# Designing a minibinder along a strand of an ASCH domain

An exposed β-strand poses a particular chemical problem. Its backbone offers hydrogen bonds to almost any strand that lines up beside it, but a partner must also accommodate its side chains, which here mix greasy valines and leucine with charged arginines. The target is an ASCH domain-containing protein from an unclassified Mesorhizobium, and the binder has 92 residues. All structures and binding effects described here are inferred by computation, and none has been observed experimentally.

Target sequence: MSAHRIFRAPIGSLIAWSDATPQPPERHRKKLSQWQSNNSRGRLIRKQGEAVVGTISLPASFTLHEADYGSGGVVAVRVLRTFSLDSRLRFTLLERPAMGAVRVLDRPGEDAELVHLAQNRADAEEWLTRHFYPNAVLNQITADEIAADHVEGRAA

Starting binder: DETLEEALKEVGERYGFAVQATNGIILPIPRDDEEDEVRRERFIDELFSVIRERYPGFSELLDKLKNALAAPGGDSQVEFRINEAAFEAANQ

Co-folded model of the target and the binder:
């Protein structure tokens, strides 16, 4: 599917992207890294609407969380990828966030970033005791949200 | 003598790239000019050399990050968010 369709997916969805080319041999490290930049997966954490800066219109975009790197359970680096809606890659919606899961957002509003997807509210609250987000908003995925997604995908 | 942030910003100034070290944003912009590609590759090499000198215990992780960043000519922008305190804690 296109980037325009992904922009409408719920925050917390798991998304793959691909340029539909074959993986190079692992011994070709530079080529493999270049290929992996266009063939991977991540979780949808943020959407940026169209913006006007002075007289310039910037296109809408979305950001996927690809990976965390660290040692001893401590995250030292988060890797994010941002795609504009004019991206020519192929996107696949692998998974929507489950009913009852709780989005931990770093702030209120439509430009909030998902910093954690918890299994339930208690897990989200416990996670926040270990991670400093003073403006965090908890957003639980409800049956109404799931029903709305079903109607959009399988309207009778 | 020099903070990591100051060292990385100096590298960015040398190669014409902005560096934000507080949240570790490195925004390689796709380019279609060969000289910009060489300049970006040299910038990435030197950027990671500075980091590796400060945190030699993370060589394998830094190699993975460098390889991921060195291939940003695709259809996306790559952002690395570096937690310097986590690097310090893990390096002890």
């Amino acid at each position: 599917m296109s980037a325009h369709r992904i922009f409408r997916a719920p925050i917390g969805s798991l998304i793959a992207w691909s340029d539909a080319t074959p993986q190079p041999p692992e011994r070709h490290r530079k080529k493999l890294s270049q290929w992996q930049s266009n063939n991977s997966r991540g979780r949808l954490i943020r959407k940026q609407g169209e913006a006007v800066v002075g007289t310039i219109s910037l296109p809408a975009s979305f950001t996927l969380h690809e990976a965390d790197y660290g040692s001893g359970g401590v995250v030292a680096v988060r890797v994010l990828r941002t795609f504009s809606l004019d991206s020519r890659l192929r996107f696949t919606l692998l998974e929507r966030p489950a009913m009852g899961a709780v989005r931990v957002l770093d702030r209120p509003g439509e430009d909030a970033e998902l910093v954690h997807l918890a299994q339930n509210r208690a897990d989200a609250e416990e996670w926040l005791t270990r991670h400093f987000y003073p403006n965090a908003v908890l957003n639980q995925i409800t049956a109404d949200e799931i029903a709305a997604d079903h109607v959009e995908g399988r309207a009778a | 003598d020099e903070t990591l942030e100051e060292a990385l910003k100096e590298v960015g100034e040398r190669y014409g790239f902005a560096v934000q070290a507080t949240n570790g944003i490195i925004l390689p912009i796709p380019r279609d000019d060969e000289e910009d590609e060489v300049r970006r590759e040299r910038f990435i090499d030197e950027l990671f050399s500075v980091i590796r000198e400060r945190y030699p215990g993370f060589s394998e992780l830094l190699d993975k990050l460098k390889n991921a960043l060195a291939a940003p000519g695709g259809d996306s922008q790559v952002e690395f968010r570096i937690n310097e305190a986590a690097f310090e804690a893990a390096n002890q």

At the outset, the binder's third strand pairs with the target's strand from Ala76 to Thr82. The binder's third helix lies by target Tyr69, the loop after it reaches toward target Gln34 and Leu89, and the fourth helix covers target Ala76. Each candidate is built from, and compared with, the best design so far, which we call the working design.

## 1. Pro28 to Ile, Arg81 to Glu and Phe87 to Met

Binder Pro28, in the second strand, has no steady target contact. Binder Arg81, in the pairing strand, forms a salt bridge with target Glu113 but sits near target Arg46 and Arg78. Binder Phe87, in the fourth helix, rests against target Ala76 and Val77.

Predicted affinity rises sharply, and this becomes the working design. Glu81 keeps the backbone pairing and forms a salt bridge with target Arg78, though it now lies near the like charge of Glu113. Met87 retains contact with Ala76, while Ile28 makes no steady contact. Turning repulsion from Arg78 into attraction is a plausible explanation, but the three changes cannot be credited separately.

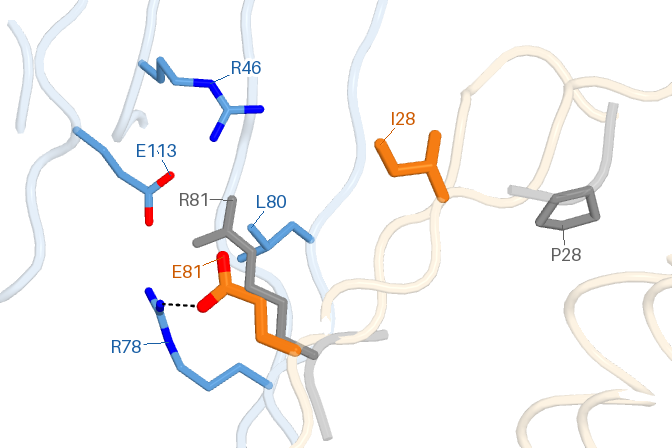
Binder Arg81 to Glu and Pro28 to Ile, with old side chains gray, new ones orange, and target Arg46, Arg78, Leu80 and Glu113 blue. Throughout, dashed lines are the polar contacts of just the one model drawn; only those that persist from model to model count as bonds in the text.

## 2. Asp75 to Glu

In the binder's loop, Asp75 hydrogen-bonds to target Ser87 and the backbone of Arg88, and touches Leu89.

Computed binding goes down, so Asp75 stays. Glutamate keeps both hydrogen bonds and adds one from its backbone to target Asn38, so the contacts do not explain the loss. The longer side chain may simply cost more to hold in place.

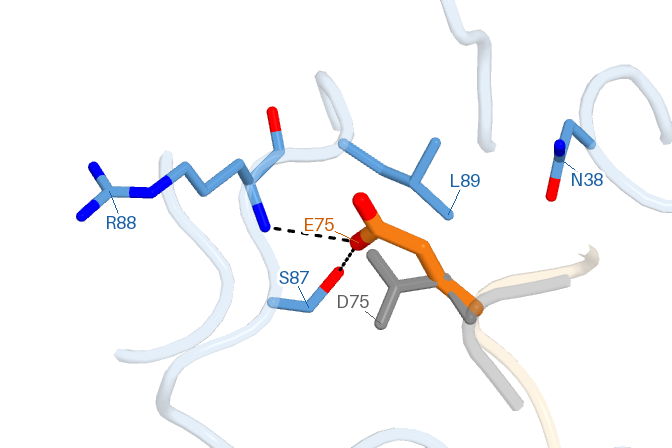
Binder Asp75 to Glu beside target Asn38, Ser87, Arg88 and Leu89.

## 3. Ala71 to Leu, Pro72 to Ala and Ser76 to Phe

All three lie in the binder's loop. Ala71 touches target Gln34, Pro72 grazes Asn38, and Ser76 hydrogen-bonds to target Arg81 while resting against Phe83.

The modelled interface deteriorates badly, and the candidate is dropped. Leu71 reaches target Gln34 and Ser37, Ala72 has no steady contact, and Phe76 lies against Arg81 and Phe83 without the hydrogen bond. Binder Asp75 also loses its bond to target Ser87. Added bulk and the loss of a stiffening proline may together disturb the loop's polar contacts.

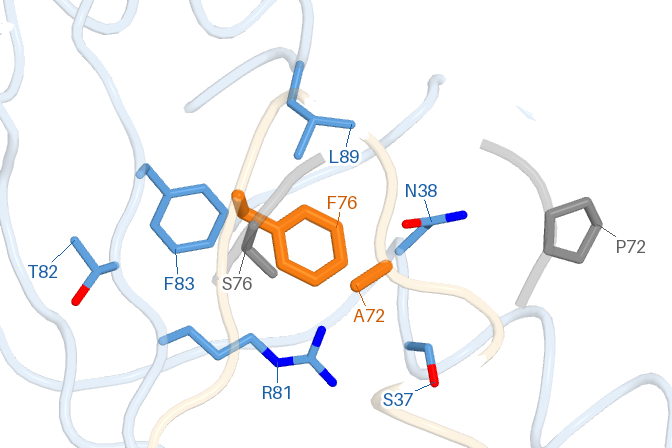
Binder Ser76 to Phe and Pro72 to Ala near target Asn38, Arg81 and Phe83.

## 4. Gln77 to Glu

Binder Gln77 begins the pairing strand, bonding backbone to backbone with target Thr82.

This change is expected to hurt greatly, and glutamine is kept. The pairing survives, but binder Asp75 and Ser76 lose their hydrogen bonds to target Ser87 and Arg81. Another negative charge so near Asp75 might unsettle the loop, although the contacts establish no cause.

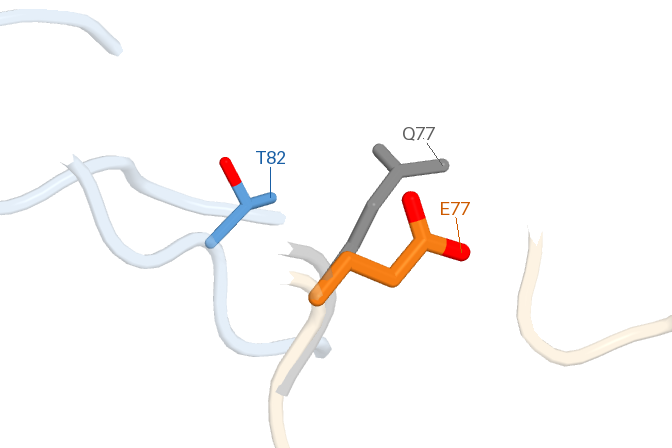
Binder Gln77 to Glu next to target Thr82.

## 5. Asn67 to Leu, Asp75 to Leu and Glu81 to Lys

Binder Asn67, in the third helix, touches target Lys30. Binder Asp75 has its bonds to target Ser87 and Arg88, and Glu81 its salt bridge to target Arg78.

Predicted affinity falls steeply, leaving the working design as it is. Leu67 touches target Lys30 and Ser33, but Leu75 has no steady contact, and binder Ser76 lets go of target Arg81 and Phe83. Lys81 bridges to target Glu113, as the original arginine did. The loosened loop and the positive charge beside Arg78 are both reasonable suspects.

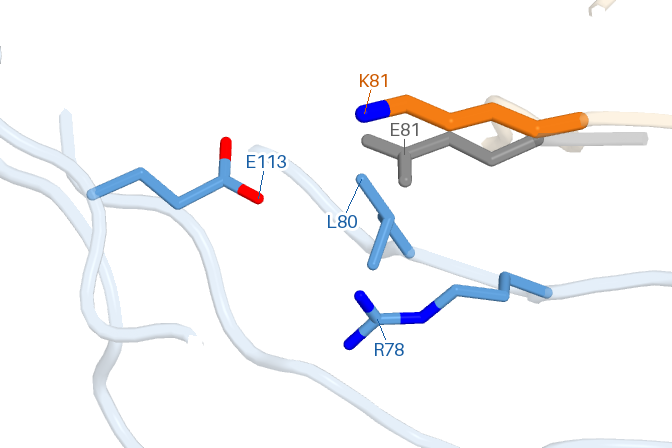
Binder Glu81 to Lys among target Arg78, Leu80 and Glu113.

## 6. Asn67 to Asp

Here binder Asn67, which lies against target Lys30, is changed alone.

Computed binding goes down, and asparagine remains. One might expect an acid to suit a neighbouring lysine, but Asp67 forms no salt bridge, loses Lys30 and only brushes target Ser33. An unpaired charge is probably a poor trade for the amide's contact.

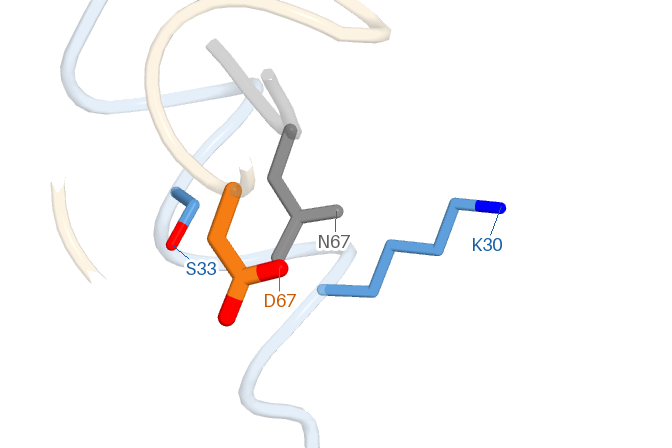
Binder Asn67 to Asp with target Lys30 and Ser33.

## 7. Asn67 to Tyr, Glu79 to Asp and Phe80 to Lys

Binder Asn67 touches target Lys30. In the pairing strand, Glu79 forms a salt bridge with target Arg46 and backbone bonds with Leu80, while Phe80 covers target Val77 and Val79.

The modelled interface deteriorates severely, and the changes are discarded. The binder can no longer be placed reliably, so there are no new contacts to read. On chemical grounds, a shorter acid may struggle to reach Arg46, and lysine is poor cover for valines, but no single change can be blamed.

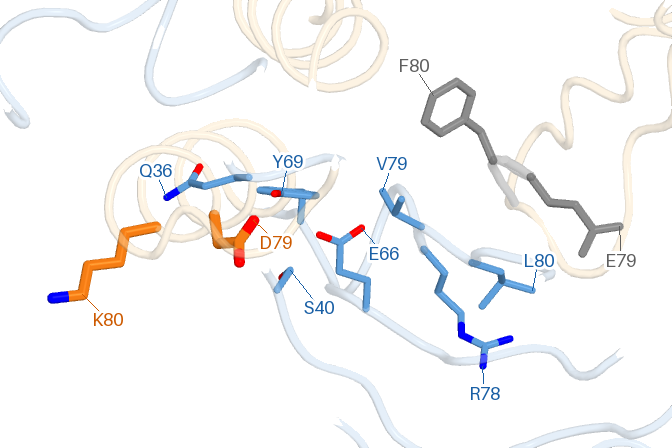
Binder Glu79 to Asp and Phe80 to Lys, overlaid on the earlier design's pose, near target Tyr69, Arg78, Val79 and Leu80.

## 8. Ala71 to Leu

This change from candidate 3 now appears alone, at the binder loop position touching target Gln34.

Predicted affinity falls, so alanine is retained. Despite its size, leucine makes only glancing contact with Gln34, suggesting that this polar surface offers it no pocket. The loss is smaller than in candidate 3, where the other changes probably added to the cost.

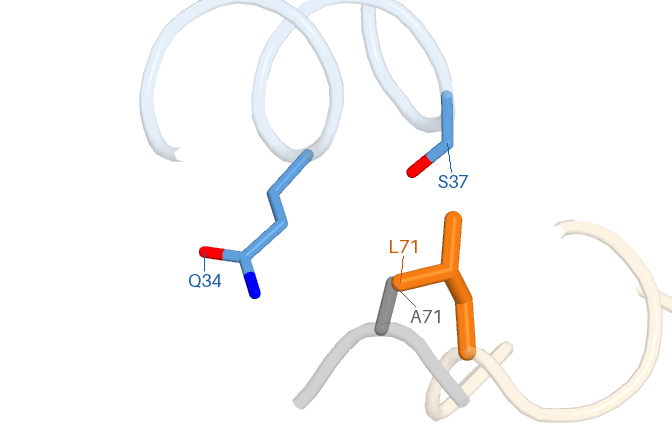
Binder Ala71 to Leu by target Gln34 and Ser37, with the old binder overlaid on the new pose.

## 9. Leu65 to Ala

Binder Leu65, in the third helix, lightly touches target Tyr69 and Val79.

The change is expected to hurt and is not carried forward. Ala65 contacts target Tyr69 and Val77, and binder Leu61 and Lys64 gain contacts nearby. However, binder Glu81 no longer lies snugly against target Arg78, nor Ala86 against target Ala76. Leucine may act as a spacer that lets the helix and its neighbours fit together.

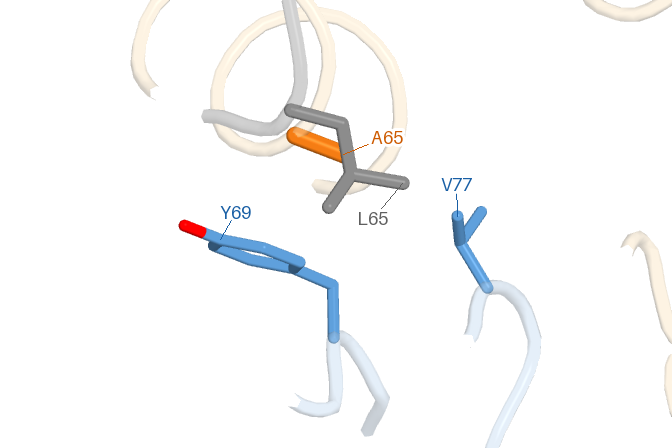
Binder Leu65 to Ala by target Tyr69 and Val77, with the old binder overlaid on the new pose.

## 10. Ala71 to Asp, Gln77 to Met and Ala86 to Ser

Binder Ala71 touches target Gln34, Gln77 pairs with target Thr82, and Ala86, in the fourth helix, rests on target Ala76.

Computed binding goes down a long way, and none of the changes is kept. Each new residue holds its predecessor's contacts, and Met77 also leans against Thr82. Yet binder Ser76 loses its bond to target Arg81, as in candidate 4, and Asn83 loses side-chain contact with target Ala76. These indirect losses may matter, but their source is unresolved.

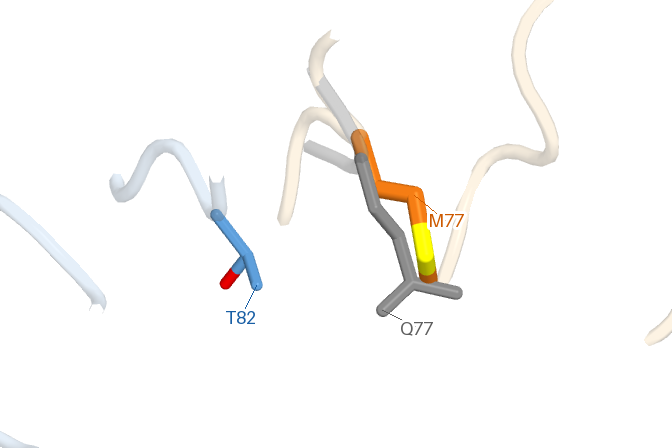
Binder Gln77 to Met beside target Thr82.

## 11. Leu61 to Gln

Binder Leu61, in the third helix, lies against target Tyr69.

The modelled interface improves, making this the working design. Gln61 hydrogen-bonds to the backbone of target Gly70, which leucine's side chain cannot do. Binder Phe58 gains contact with target Tyr69 and Val77, and Ile25 with target Tyr133, although the pairing strand loses some side-chain packing. The amide probably helps by satisfying exposed backbone while the phenylalanine covers the greasy surface.

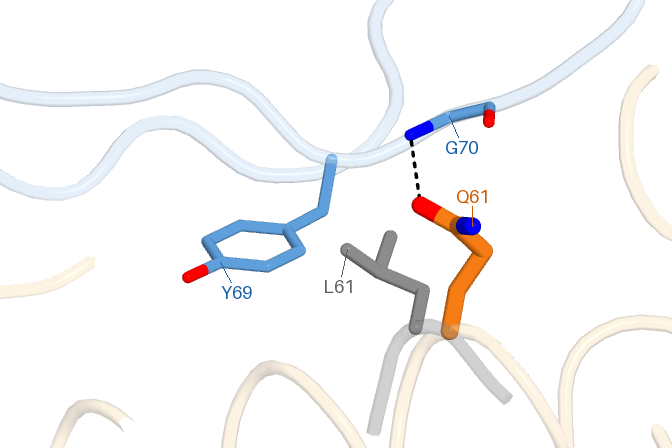
Binder Leu61 to Gln at target Tyr69 and Gly70, with the old binder overlaid on the new pose.

## 12. Asp75 to Asn

In the new working design, binder Asp75 touches target Leu89 and hydrogen-bonds through its backbone to Asn38.

Predicted affinity falls markedly, so aspartate stays. Asn75 keeps Leu89 but loses the Asn38 bond, and binder Ile25, Ala71 and Glu79 also lose contacts. Since glutamate keeps the charge and asparagine the size, yet both fare worse, this loop appears to need the two properties together.

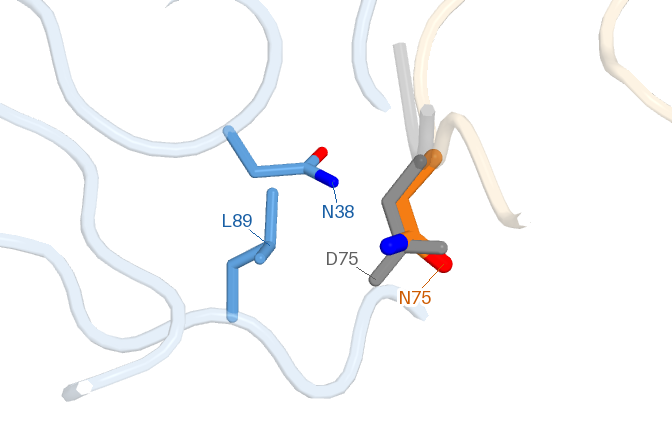
Binder Asp75 to Asn with target Asn38 and Leu89.

## 13. Leu65 to Gly, Glu79 to Leu and Glu81 to Ile

Binder Leu65 touches target Tyr69. Binder Glu79 and Glu81 pair with the target strand and form salt bridges with target Arg46 and Arg78, respectively.

Computed binding goes down drastically, and the candidate is set aside. The binder shifts, both salt bridges and the backbone pairing at these positions vanish, and the new residues merely skim target Val77 or Leu80. The acids probably help keep the strands in register, though glycine may also weaken the helix.

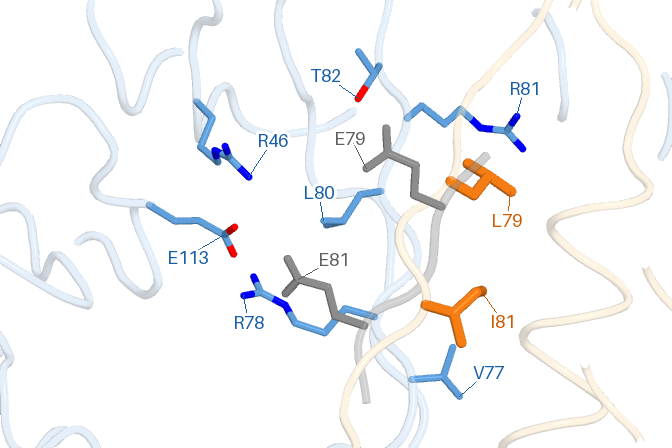
Binder Glu81 to Ile and Glu79 to Leu near target Arg46, Val77, Arg78 and Leu80.

## 14. Met87 to Ser

Binder Met87 extends from the fourth helix to target Ala76.

This is expected to hurt considerably, and methionine is kept. Ser87 has no steady contact and the binder shifts, with Phe58 leaving target Tyr69 and Gly70 while Gln61 finds other partners. Methionine and the original phenylalanine both reach Ala76, so a sizeable nonpolar side chain seems to help seat this helix.

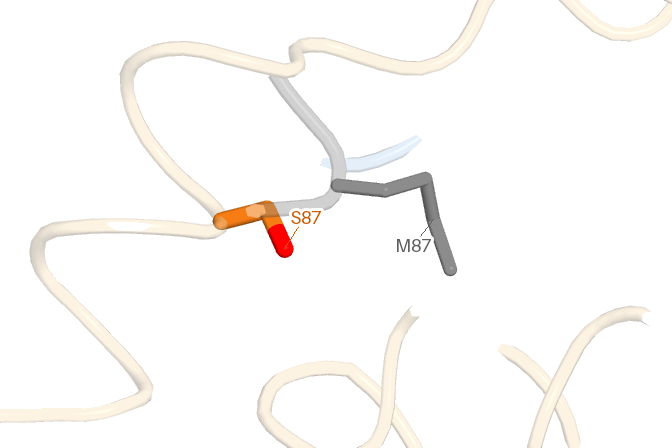
Binder Met87 to Ser, with the old binder overlaid on the new pose and no target residue close enough to draw.

## 15. Gly73 to Leu

Binder Gly73 sits in the loop, just within reach of target Ser37, Asn38 and Arg81.

The modelled interface deteriorates substantially, so glycine remains. Leu73 presses against Asn38, but binder Asp75 loses its backbone bond to that residue, and Ala71 loses target Ser33. The loop may depend on glycine's small size or its freedom to turn tightly.

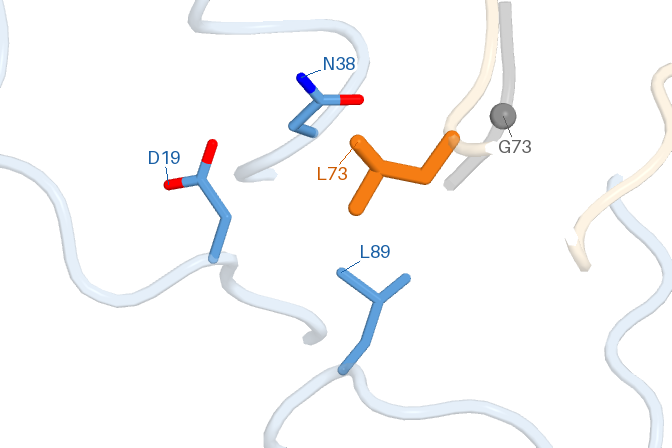
Binder Gly73 to Leu near target Asp19, Asn38 and Leu89, with the old binder overlaid on the new pose.

## 16. Phe58 to Asn, Lys64 to Leu and Ala71 to Gln

From the binder's third helix, Phe58 spans target Tyr69, Gly70, Ala76 and Val77, and Lys64 touches Tyr69. Binder Ala71 lies against target Ser33 and Gln34.

Predicted affinity falls heavily, and the working design stands. Leu64 keeps Tyr69, but Asn58 only grazes target Ser71, and Gln71 scarcely reaches Ser33. Losing the broad aromatic contact is a likely cause, though the other changes may share the blame.

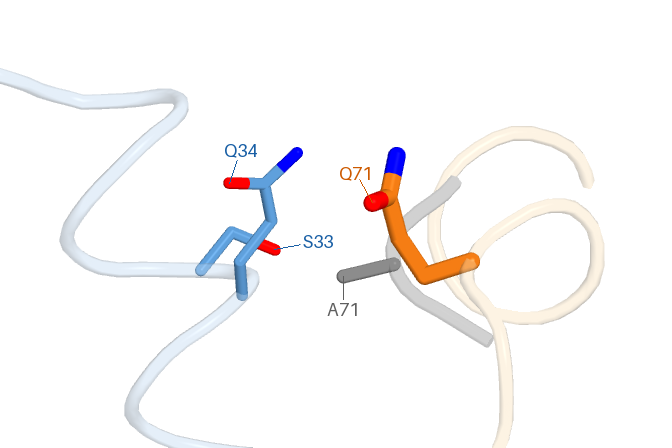
Binder Ala71 to Gln beside target Ser33 and Gln34.

## What this target asks of a binder

The best design overall is candidate 11, carrying Pro28 to Ile, Leu61 to Gln, Arg81 to Glu and Phe87 to Met. Its interface is confidently modelled, and its predicted binding is far better than that of the start.

Final binder: DETLEEALKEVGERYGFAVQATNGIILIIPRDDEEDEVRRERFIDELFSVIRERYPGFSEQLDKLKNALAAPGGDSQVEFEINEAAMEAANQ

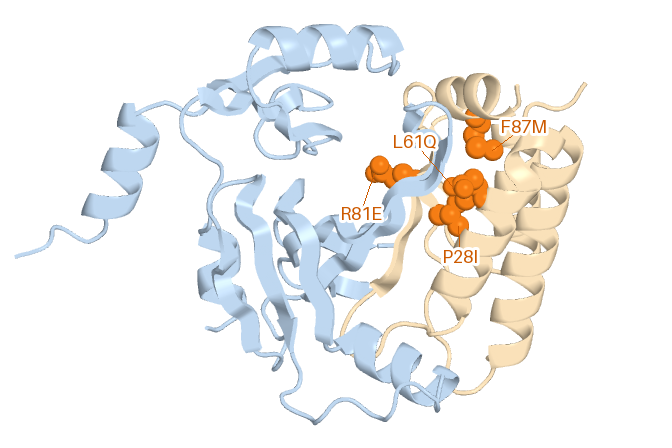
The final complex, with the target pale blue, the binder pale orange and side chains that differ from the start as orange spheres.

The predictions favor a binder strand paired with target Ala76 to Thr82, with glutamates at binder positions 79 and 81 facing target Arg46 and Arg78, and Phe80 covering target Val77 and Val79. Evidence for these side chains comes from combined changes, as it does for binder Phe58 over the patch around target Tyr69. Single changes give clearer support to an amide at binder position 61 for the backbone of target Gly70, and to nonpolar bulk at positions 65 and 87.

Around the binder's loop, the predictions favor small residues at 71 and 73, aspartate at 75, and neutral amides at 67 and 77, with Ser76 bonding to target Arg81. They argue against crowding this loop, adding unpaired acids beside it, stripping the strand of its glutamates or shrinking the hydrophobic side chains that seat the helices.